# Side-chain swaps in a nanobody against a TTHB210-like protein

The starting design is a nanobody modelled against a TTHB210-like domain-containing protein from Hyphomicrobiales.

Starting design: QWQLVESGGGLVQAGGSLRLSCTASGFTVKDYAMGWYRQTAGNEREWVAMIFTDGETEYADSVKGRFTISRDNAKNTVYLQMNSLKPEDTAVYYCAAWEFSLSKRLHWGQGTPVTVSS

Target: MNRQLAAASLLVILTASVVEAQTSPAPSGPPPRGFKRVSDLVKIPRFLPGLGALYVRPETLPVGPFLAYDRRGRRVSTIYMIPVEDIGNRKKFDLAGFAGRNDHVSIYFNEGHPGVEMPHYHVVIWHVNKAGEARVAK

Structure prediction before any mutation:
């Protein structure tokens, strides 16, 4: 019994080389059912420099999640828009993650823009590495 | 610091034409996506046209075929040629620039009013 636990420890060490799980491809595919292109809901460009083509379920506005796609239709990020007022009021957020690769997170302030006009933070969960942000830079 | 100055607005008869200009300072227009928005009283600003760094252009469906965005890199200026103008094109027109950085800023000019009379 105890020697089988020692063998299980060796097996756990071998499974610790699950580096392959971290090499999963970036999320791709069409937007899930219920997601609408944000440019069809709000008068904004169909491609936003720095963000990409955005899709959202309308009932989740203004917070999201917003699914962002590059010009080849590949998902590059998932974005949440968190109002500054909610942060100031110490509101708790439980934001859904997405299956697949999540490489890094960017958080930055925005004074407001068409579609989300109050001051807010973008919380950008990138599904590509830092260099891959260039897919939506222009 | 980035500045955008619009000019060329005015009063025009329906069916007429205007050319708006947007002169930039503090940055080079060819290095950033540039665009035009417009705003009518009581409404959010709406996107009209965009020119990307590679020269590709996009237009809102309501202006496609009538409006043309262009840029003159030597003058650091972006233009909006507006043809076949309609009363519903009446708005304040704003030049916009996308600064891609951690702040992800959208920069605006002061606006130039356009009135299209029927």
């Amino acid at each position: 019994m105890n020697r089988q636990l020692a063998a299980a420890s060796l097996l756990v060490i071998l499974t610790a080389s699950v580096v392959e799980a971290q090499t999963s491809p970036a999320p791709s595919g069409p937007p899930p059912r219920g997601f609408k292109r944000v440019s069809d809901l709000v008068k904004i460009p169909r491609f936003l420099p720095g963000l990409g083509a955005l899709y959202v379920r309308p009932e989740t506005l203004p917070v999201g999640p917003f699914l962002a796609y590059d010009r080849r239709g590949r998902r590059v990020s998932t974005i949440y828009m968190i109002p500054v007022e909610d942060i100031g009021n110490r509101k708790k957020f439980d934001l859904a993650g997405f299956a697949g690769r999540n490489d890094h997170v960017s958080i930055y302030f925005n004074e407001g823009h068409p579609g989300v006009e109050m001051p807010h933070y973008h919380v950008v969960i990138w599904h590509v590495n830092k260099a891959g942000e260039a897919r939506v830079a222009k | 610091q980035w500045q955008l100055v619009e000019s060329g607005g005015g009063l025009v008869q329906a069916g007429g034409s205007l050319r708006l200009s947007c002169t930039a300072s503090g940055f080079t227009v060819k290095d950033y996506a540039m665009g035009w928005y417009r705003q009518t009283a009581g409404n959010e600003r709406e996107w009209v046209a965009m020119i990307f760094t590679d020269g590709e252009t996009e237009y809102a469906d309501s202006v496609k075929g009538r409006f043309t965005i262009s840029r003159d890199n030597a003058k650091n200026t972006v233009y909006l040629q507006m043809n076949s103008l309609k009363p519903e094109d009446t708005a304040v027109y704003y030049c916009a620039a996308w600064e891609f950085s951690l702040s992800k800023r959208l920069h605006w000019g002061q606006g130039t009013p356009v009135t299209v009379s029927s």

All structures and all effects of sequence changes here are computed, not measured. Numbering is sequential along each chain, with no antibody scheme.

The binder sits mainly on a target loop running from Lys43 to Gly50. Binder residues Ala33, Met50, Phe52 and Trp98 gather around target Pro49, while framework Trp47 forms a backbone hydrogen bond with target Lys43. Binder Glu46 and Asp61 make salt bridges with target Lys43 and Arg46, respectively.

Each variant makes one swap in the parent sequence, the best binder so far. Only a swap with a predicted gain is carried forward.

## 1. How does A33L in CDR1 fare?

Prediction: A large loss. Binder Ala33 rests against target Pro49, and with leucine there the binder cannot be placed reliably. The space probably has no room for a larger, branched side chain.

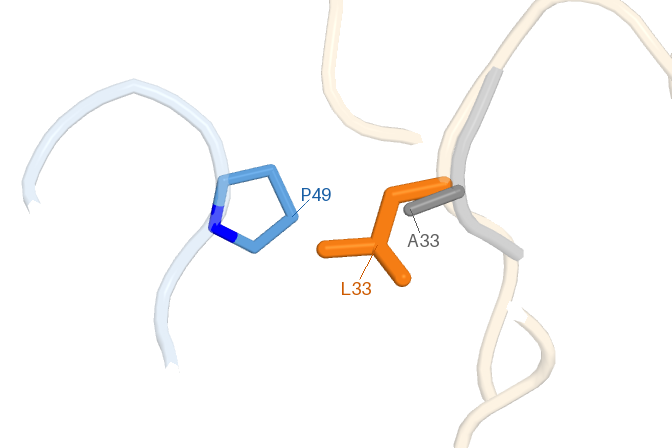
A33L overlaid on the parent's pose near target Pro49, with the old side chain gray, the new one orange and the target blue. Here and below, any dashes link polar atoms that lie close in one sampled model; a bond that most other predictions lack is treated as absent in the text.

## 2. What does E58W do in CDR2?

Prediction: It brings a large loss. Binder Glu58 only grazes target Arg46 and Phe47, yet the variant has no dependable pose. Added bulk, or the removal of a negative charge near the arginine, could be responsible.

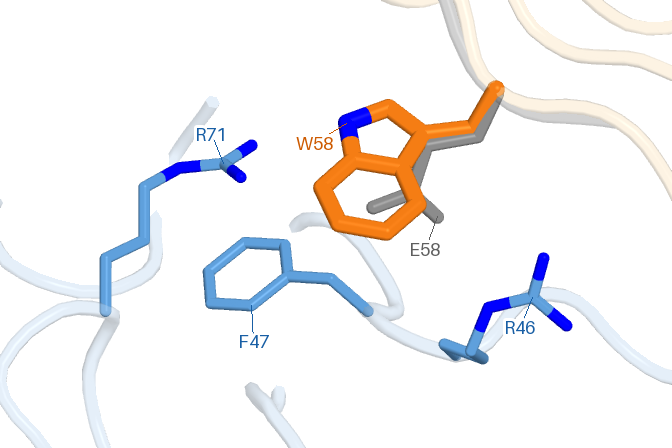
E58W overlaid on the parent's pose, with target Arg46, Phe47 and Arg71.

## 3. What follows from F52A in CDR2?

Prediction: A large loss follows. The ring of binder Phe52 lies against target Phe47 and Pro49. Alanine probably leaves that surface uncovered, and the modelled complex becomes uncertain.

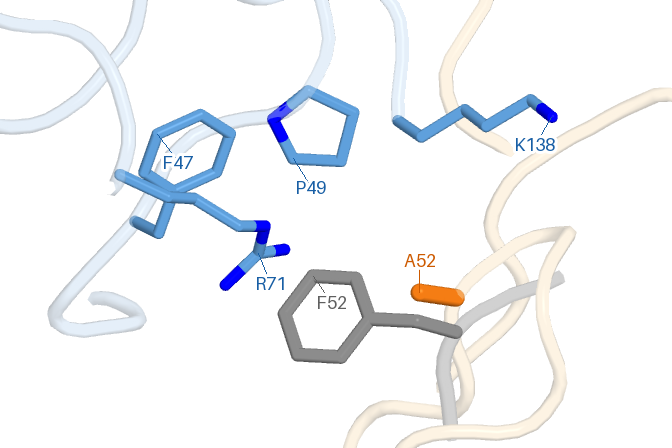
F52A beside target Phe47, Pro49, Arg71 and Lys138.

## 4. How does F52Q compare with the parent sequence?

Prediction: Essentially no change, so the binder keeps Phe52. Glutamine trades the ring's packing for light contact with target Phe47, Pro49, Arg71 and Lys138. Set beside alanine, this suggests that reach matters more here than aromaticity.

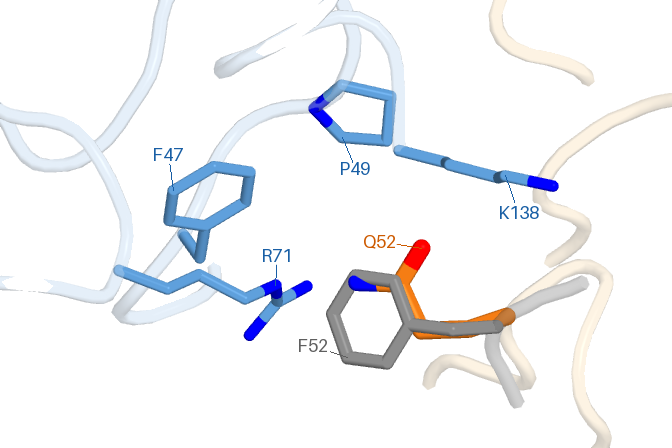
F52Q among target Phe47, Pro49, Arg71 and Lys138.

## 5. What is the effect of W98M in CDR3?

Prediction: The result is a loss. Binder Trp98 contacts target Pro45 and Pro49, whereas the methionine variant finds no convincing placement. Prolines pack well against aromatic faces, which a flexible chain may imitate poorly.

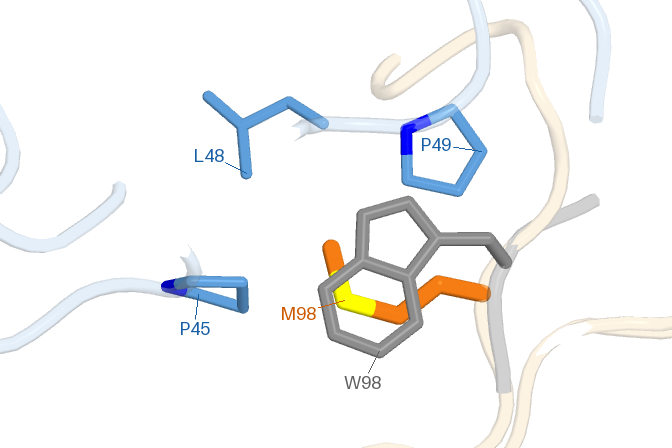
W98M with target Pro45, Leu48 and Pro49.

## 6. What happens with K104W in CDR3?

Prediction: A large gain, and K104W joins the parent sequence. Binder Lys104 leans only on target Tyr108. Tryptophan keeps that contact and adds target Leu48, Gly50, Leu51, His113 and His122. It also hydrogen-bonds to the backbone of target Pro49, while its own backbone bonds to target Asn110.

The indole appears to fill a partly hydrophobic pocket while satisfying its one polar group. Nearby, binder Arg105 gains a salt bridge with target Glu111, and binder Leu106 meets target Pro114.

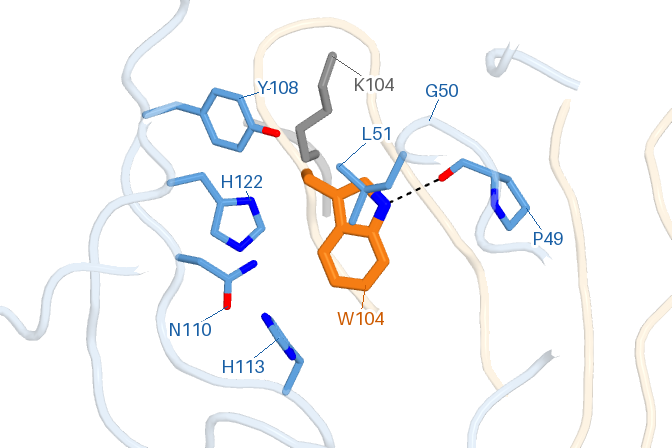
K104W with target Pro49, Gly50, Leu51, Tyr108, Asn110, His113 and His122.

## 7. How does F100T in CDR3 fare?

Prediction: On this parent, a large loss. Binder Phe100 touches target Pro49, Gly50 and Ala137, but threonine reaches only Pro49. The backbone bond between binder Trp47 and target Lys43 also disappears, suggesting that the binder shifts as a whole.

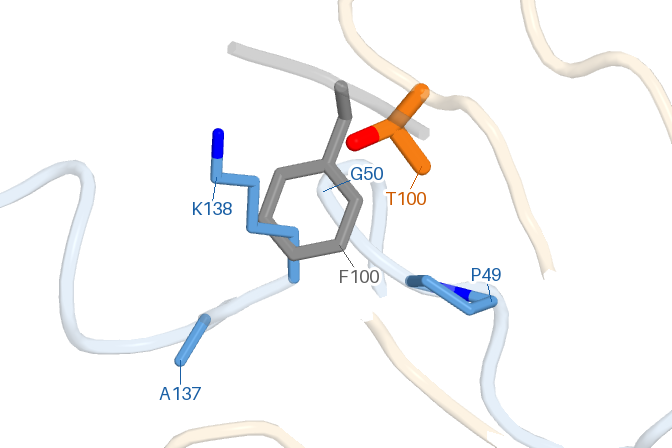
F100T near target Pro49, Gly50, Ala137 and Lys138.

## 8. What does D54Q do in CDR2?

Prediction: It produces a loss. Binder Asp54 forms a salt bridge with target Lys138, which neutral glutamine merely brushes. The missing charge pair is the likely cost.

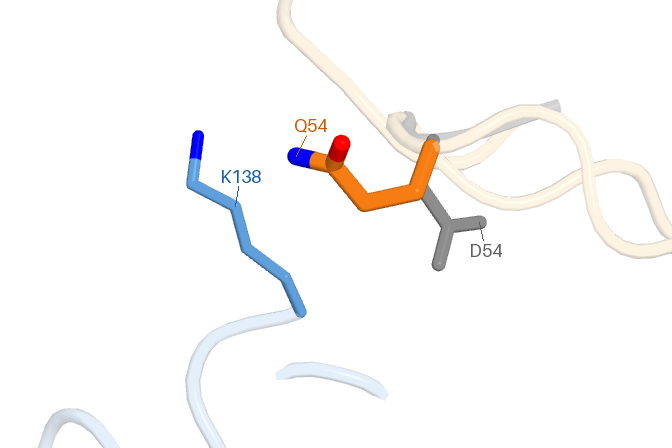
D54Q beside target Lys138.

## 9. What does W98M do with K104W in place?

Prediction: The loss is large. Binder Trp98 spans target Pro45 and Pro49, while methionine contacts Leu48 and Pro49. Binder Met50 also slips off Pro49, so the broad ring may help organize the packing around both prolines.

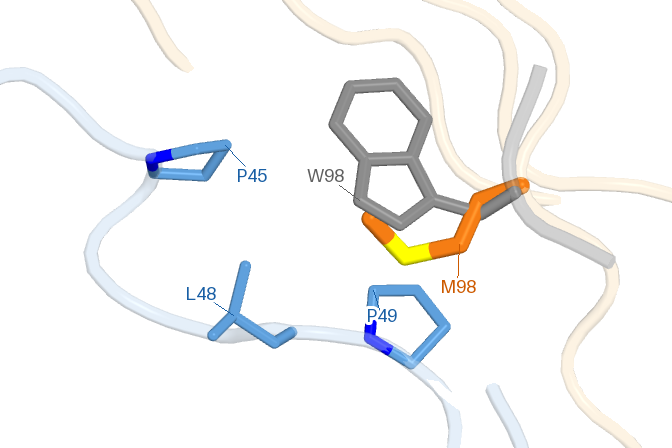
W98M near target Pro45, Leu48 and Pro49.

## 10. What comes of F52W?

Prediction: A large loss. In this parent, binder Phe52 fits against target Phe47, Pro49 and Lys138; tryptophan leaves the pose unresolved. Together with the alanine and glutamine variants, this points to a preference for intermediate size.

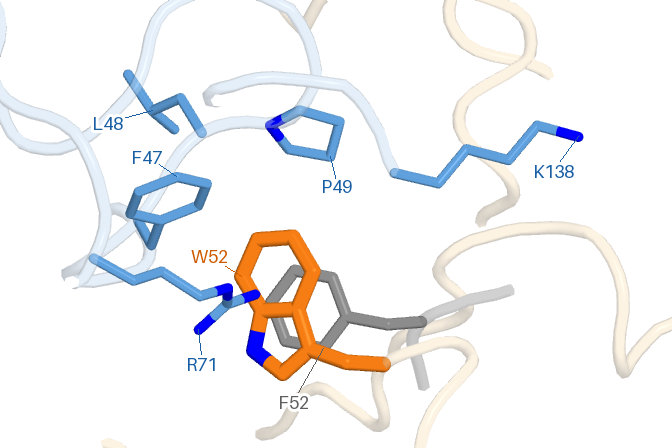
F52W with target Phe47, Leu48, Pro49, Arg71 and Lys138.

## 11. How does the design respond to F100N?

Prediction: With a large loss. Asparagine holds none of the phenylalanine's contacts with target Pro49, Gly50 and Ala137, and binder Trp104 loses target Tyr108 and His122. The disturbance seems to spread along CDR3.

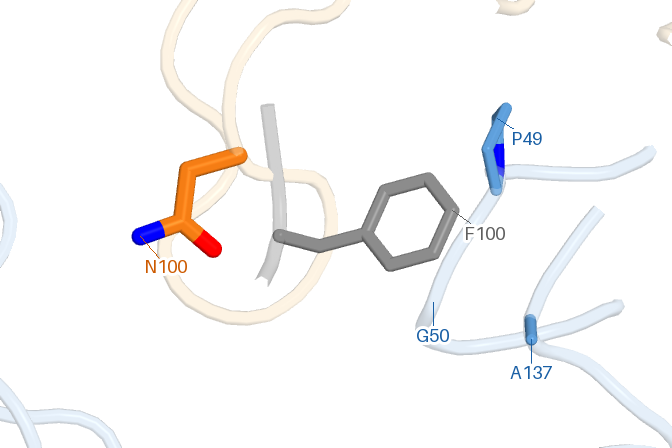
F100N near target Pro49, Gly50 and Ala137.

## 12. What is the effect of W104P?

Prediction: This variant shows a loss. Proline still meets target Gly50, Leu51 and Tyr108, but gives up Leu48, His113, His122 and the tryptophan's hydrogen bonds. Its small ring, lacking a hydrogen-bond donor, probably satisfies only part of the pocket.

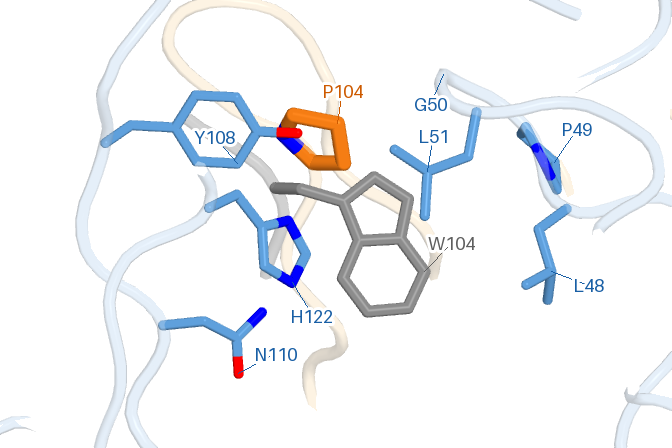
W104P with target Leu48, Pro49, Gly50, Leu51, Tyr108, Asn110 and His122.

## 13. What happens with L106F in CDR3?

Prediction: A large loss results. Binder Leu106 rests on target Pro114, and phenylalanine adds His113. However, binder Trp104 loses target Leu48, and binder Asp54 loses its salt bridge. The larger ring may make its new contact at the expense of better ones.

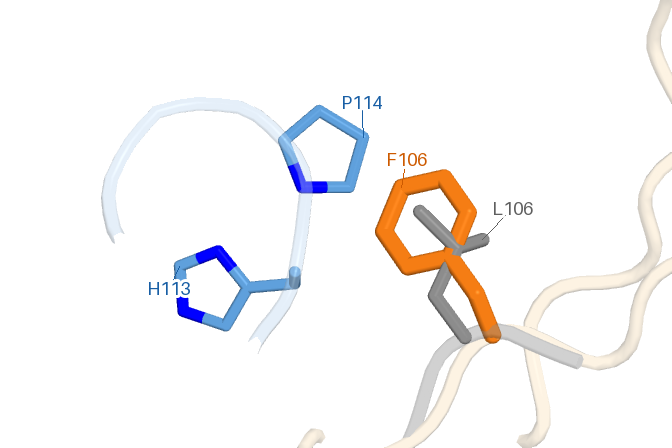
L106F beside target His113 and Pro114.

## 14. What follows from S103G in CDR3?

Prediction: A gain, so S103G enters the parent sequence. Binder Ser103 lies against target Tyr108, which glycine scarcely reaches. Binder Glu44 picks up target Pro114, Gly115 and Glu117, while binder Leu106 leaves Pro114. The local contacts do not explain the gain, though glycine's flexibility may let CDR3 settle with less strain.

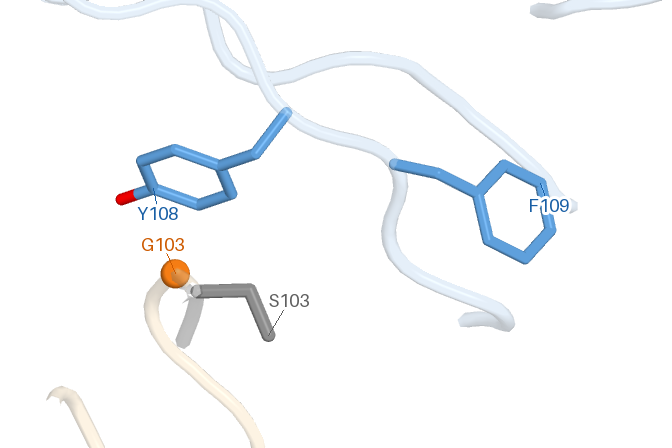
S103G near target Tyr108 and Phe109.

## 15. How does W98R fare?

Prediction: It gives a large loss. Like methionine, arginine contacts target Leu48 and Pro49 instead of spanning Pro45 and Pro49. Binder Phe100 and Trp104 also lose target Gly50. A flexible, charged chain seems a poor match for this nonpolar patch.

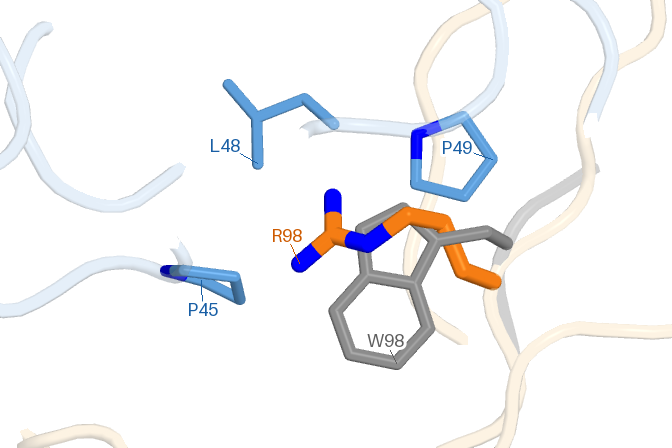
W98R with target Pro45, Leu48 and Pro49.

## 16. What does F100T do with S103G in place?

Prediction: Here it is a gain, and F100T is carried forward. Of the phenylalanine's contacts with target Pro49, Gly50 and Ala137, threonine keeps only Gly50, so contacts alone offer no explanation.

The same swap gives a large predicted loss in variant 7, whose parent differs only in having Ser103. Glycine may allow a loop shape that suits the smaller residue.

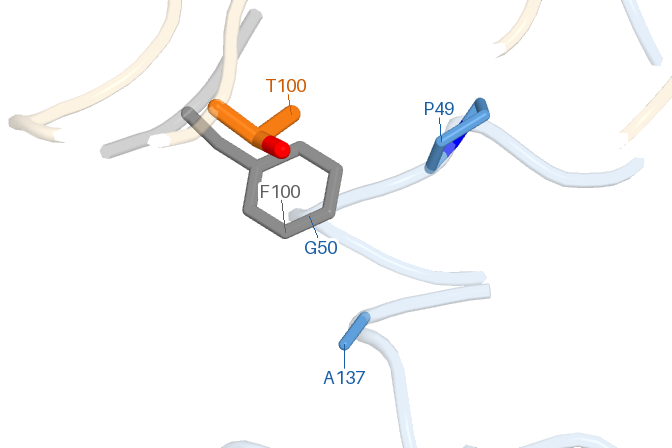
F100T beside target Pro49, Gly50 and Ala137.

## 17. What comes of M50F in CDR2?

Prediction: A large loss. Binder Met50 nestles against target Pro45 and Pro49, and with phenylalanine no trustworthy pose emerges. A rigid ring probably cannot fit where methionine bends into place.

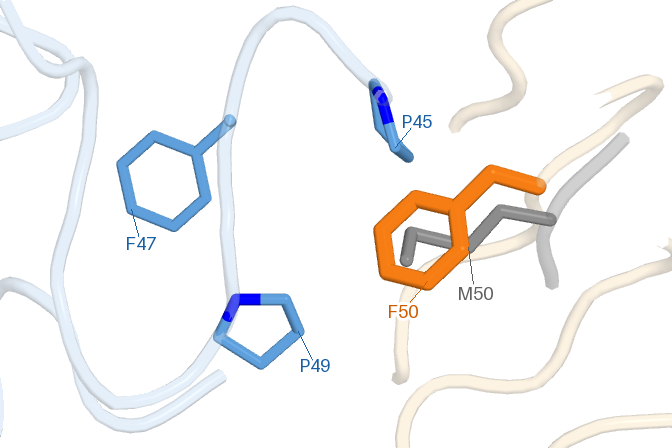
M50F with target Pro45, Phe47 and Pro49.

## The best design and what the target favors

The best design carries F100T+S103G+K104W, a large predicted gain over the start, with a confidently modelled interface.

Final design: QWQLVESGGGLVQAGGSLRLSCTASGFTVKDYAMGWYRQTAGNEREWVAMIFTDGETEYADSVKGRFTISRDNAKNTVYLQMNSLKPEDTAVYYCAAWETSLGWRLHWGQGTPVTVSS

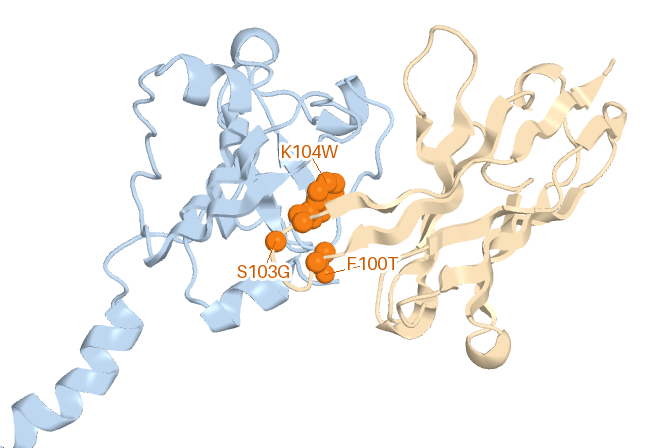
The final complex, with the target pale blue, the binder pale orange and the changes F100T+S103G+K104W as orange spheres.

The predictions favor a close fit around target Pro45 and Pro49, supplied by a small Ala33, a flexible Met50, a medium-sized residue at 52 and a broad Trp98 on the binder. They also favor tryptophan at binder position 104, combining packing and hydrogen bonds between that loop and target Tyr108, Asn110 and His122.

Around this core, binder Trp47 holds the backbone of target Lys43, and binder Tyr37, Leu106 and Trp108 cover target Pro114. Binder Asp61 and Arg105 pair with target Arg46 and Glu111, and the acidic residues at binder positions 54 and 58 outperform the replacements tried. Glycine is favored at binder position 103, and threonine at 100 only alongside it.

The predictions argue against extra bulk at binder positions 33, 50, 52, 58 and 106, against trimming 52 to alanine, against asparagine at 100, and against replacing Trp98 or Trp104.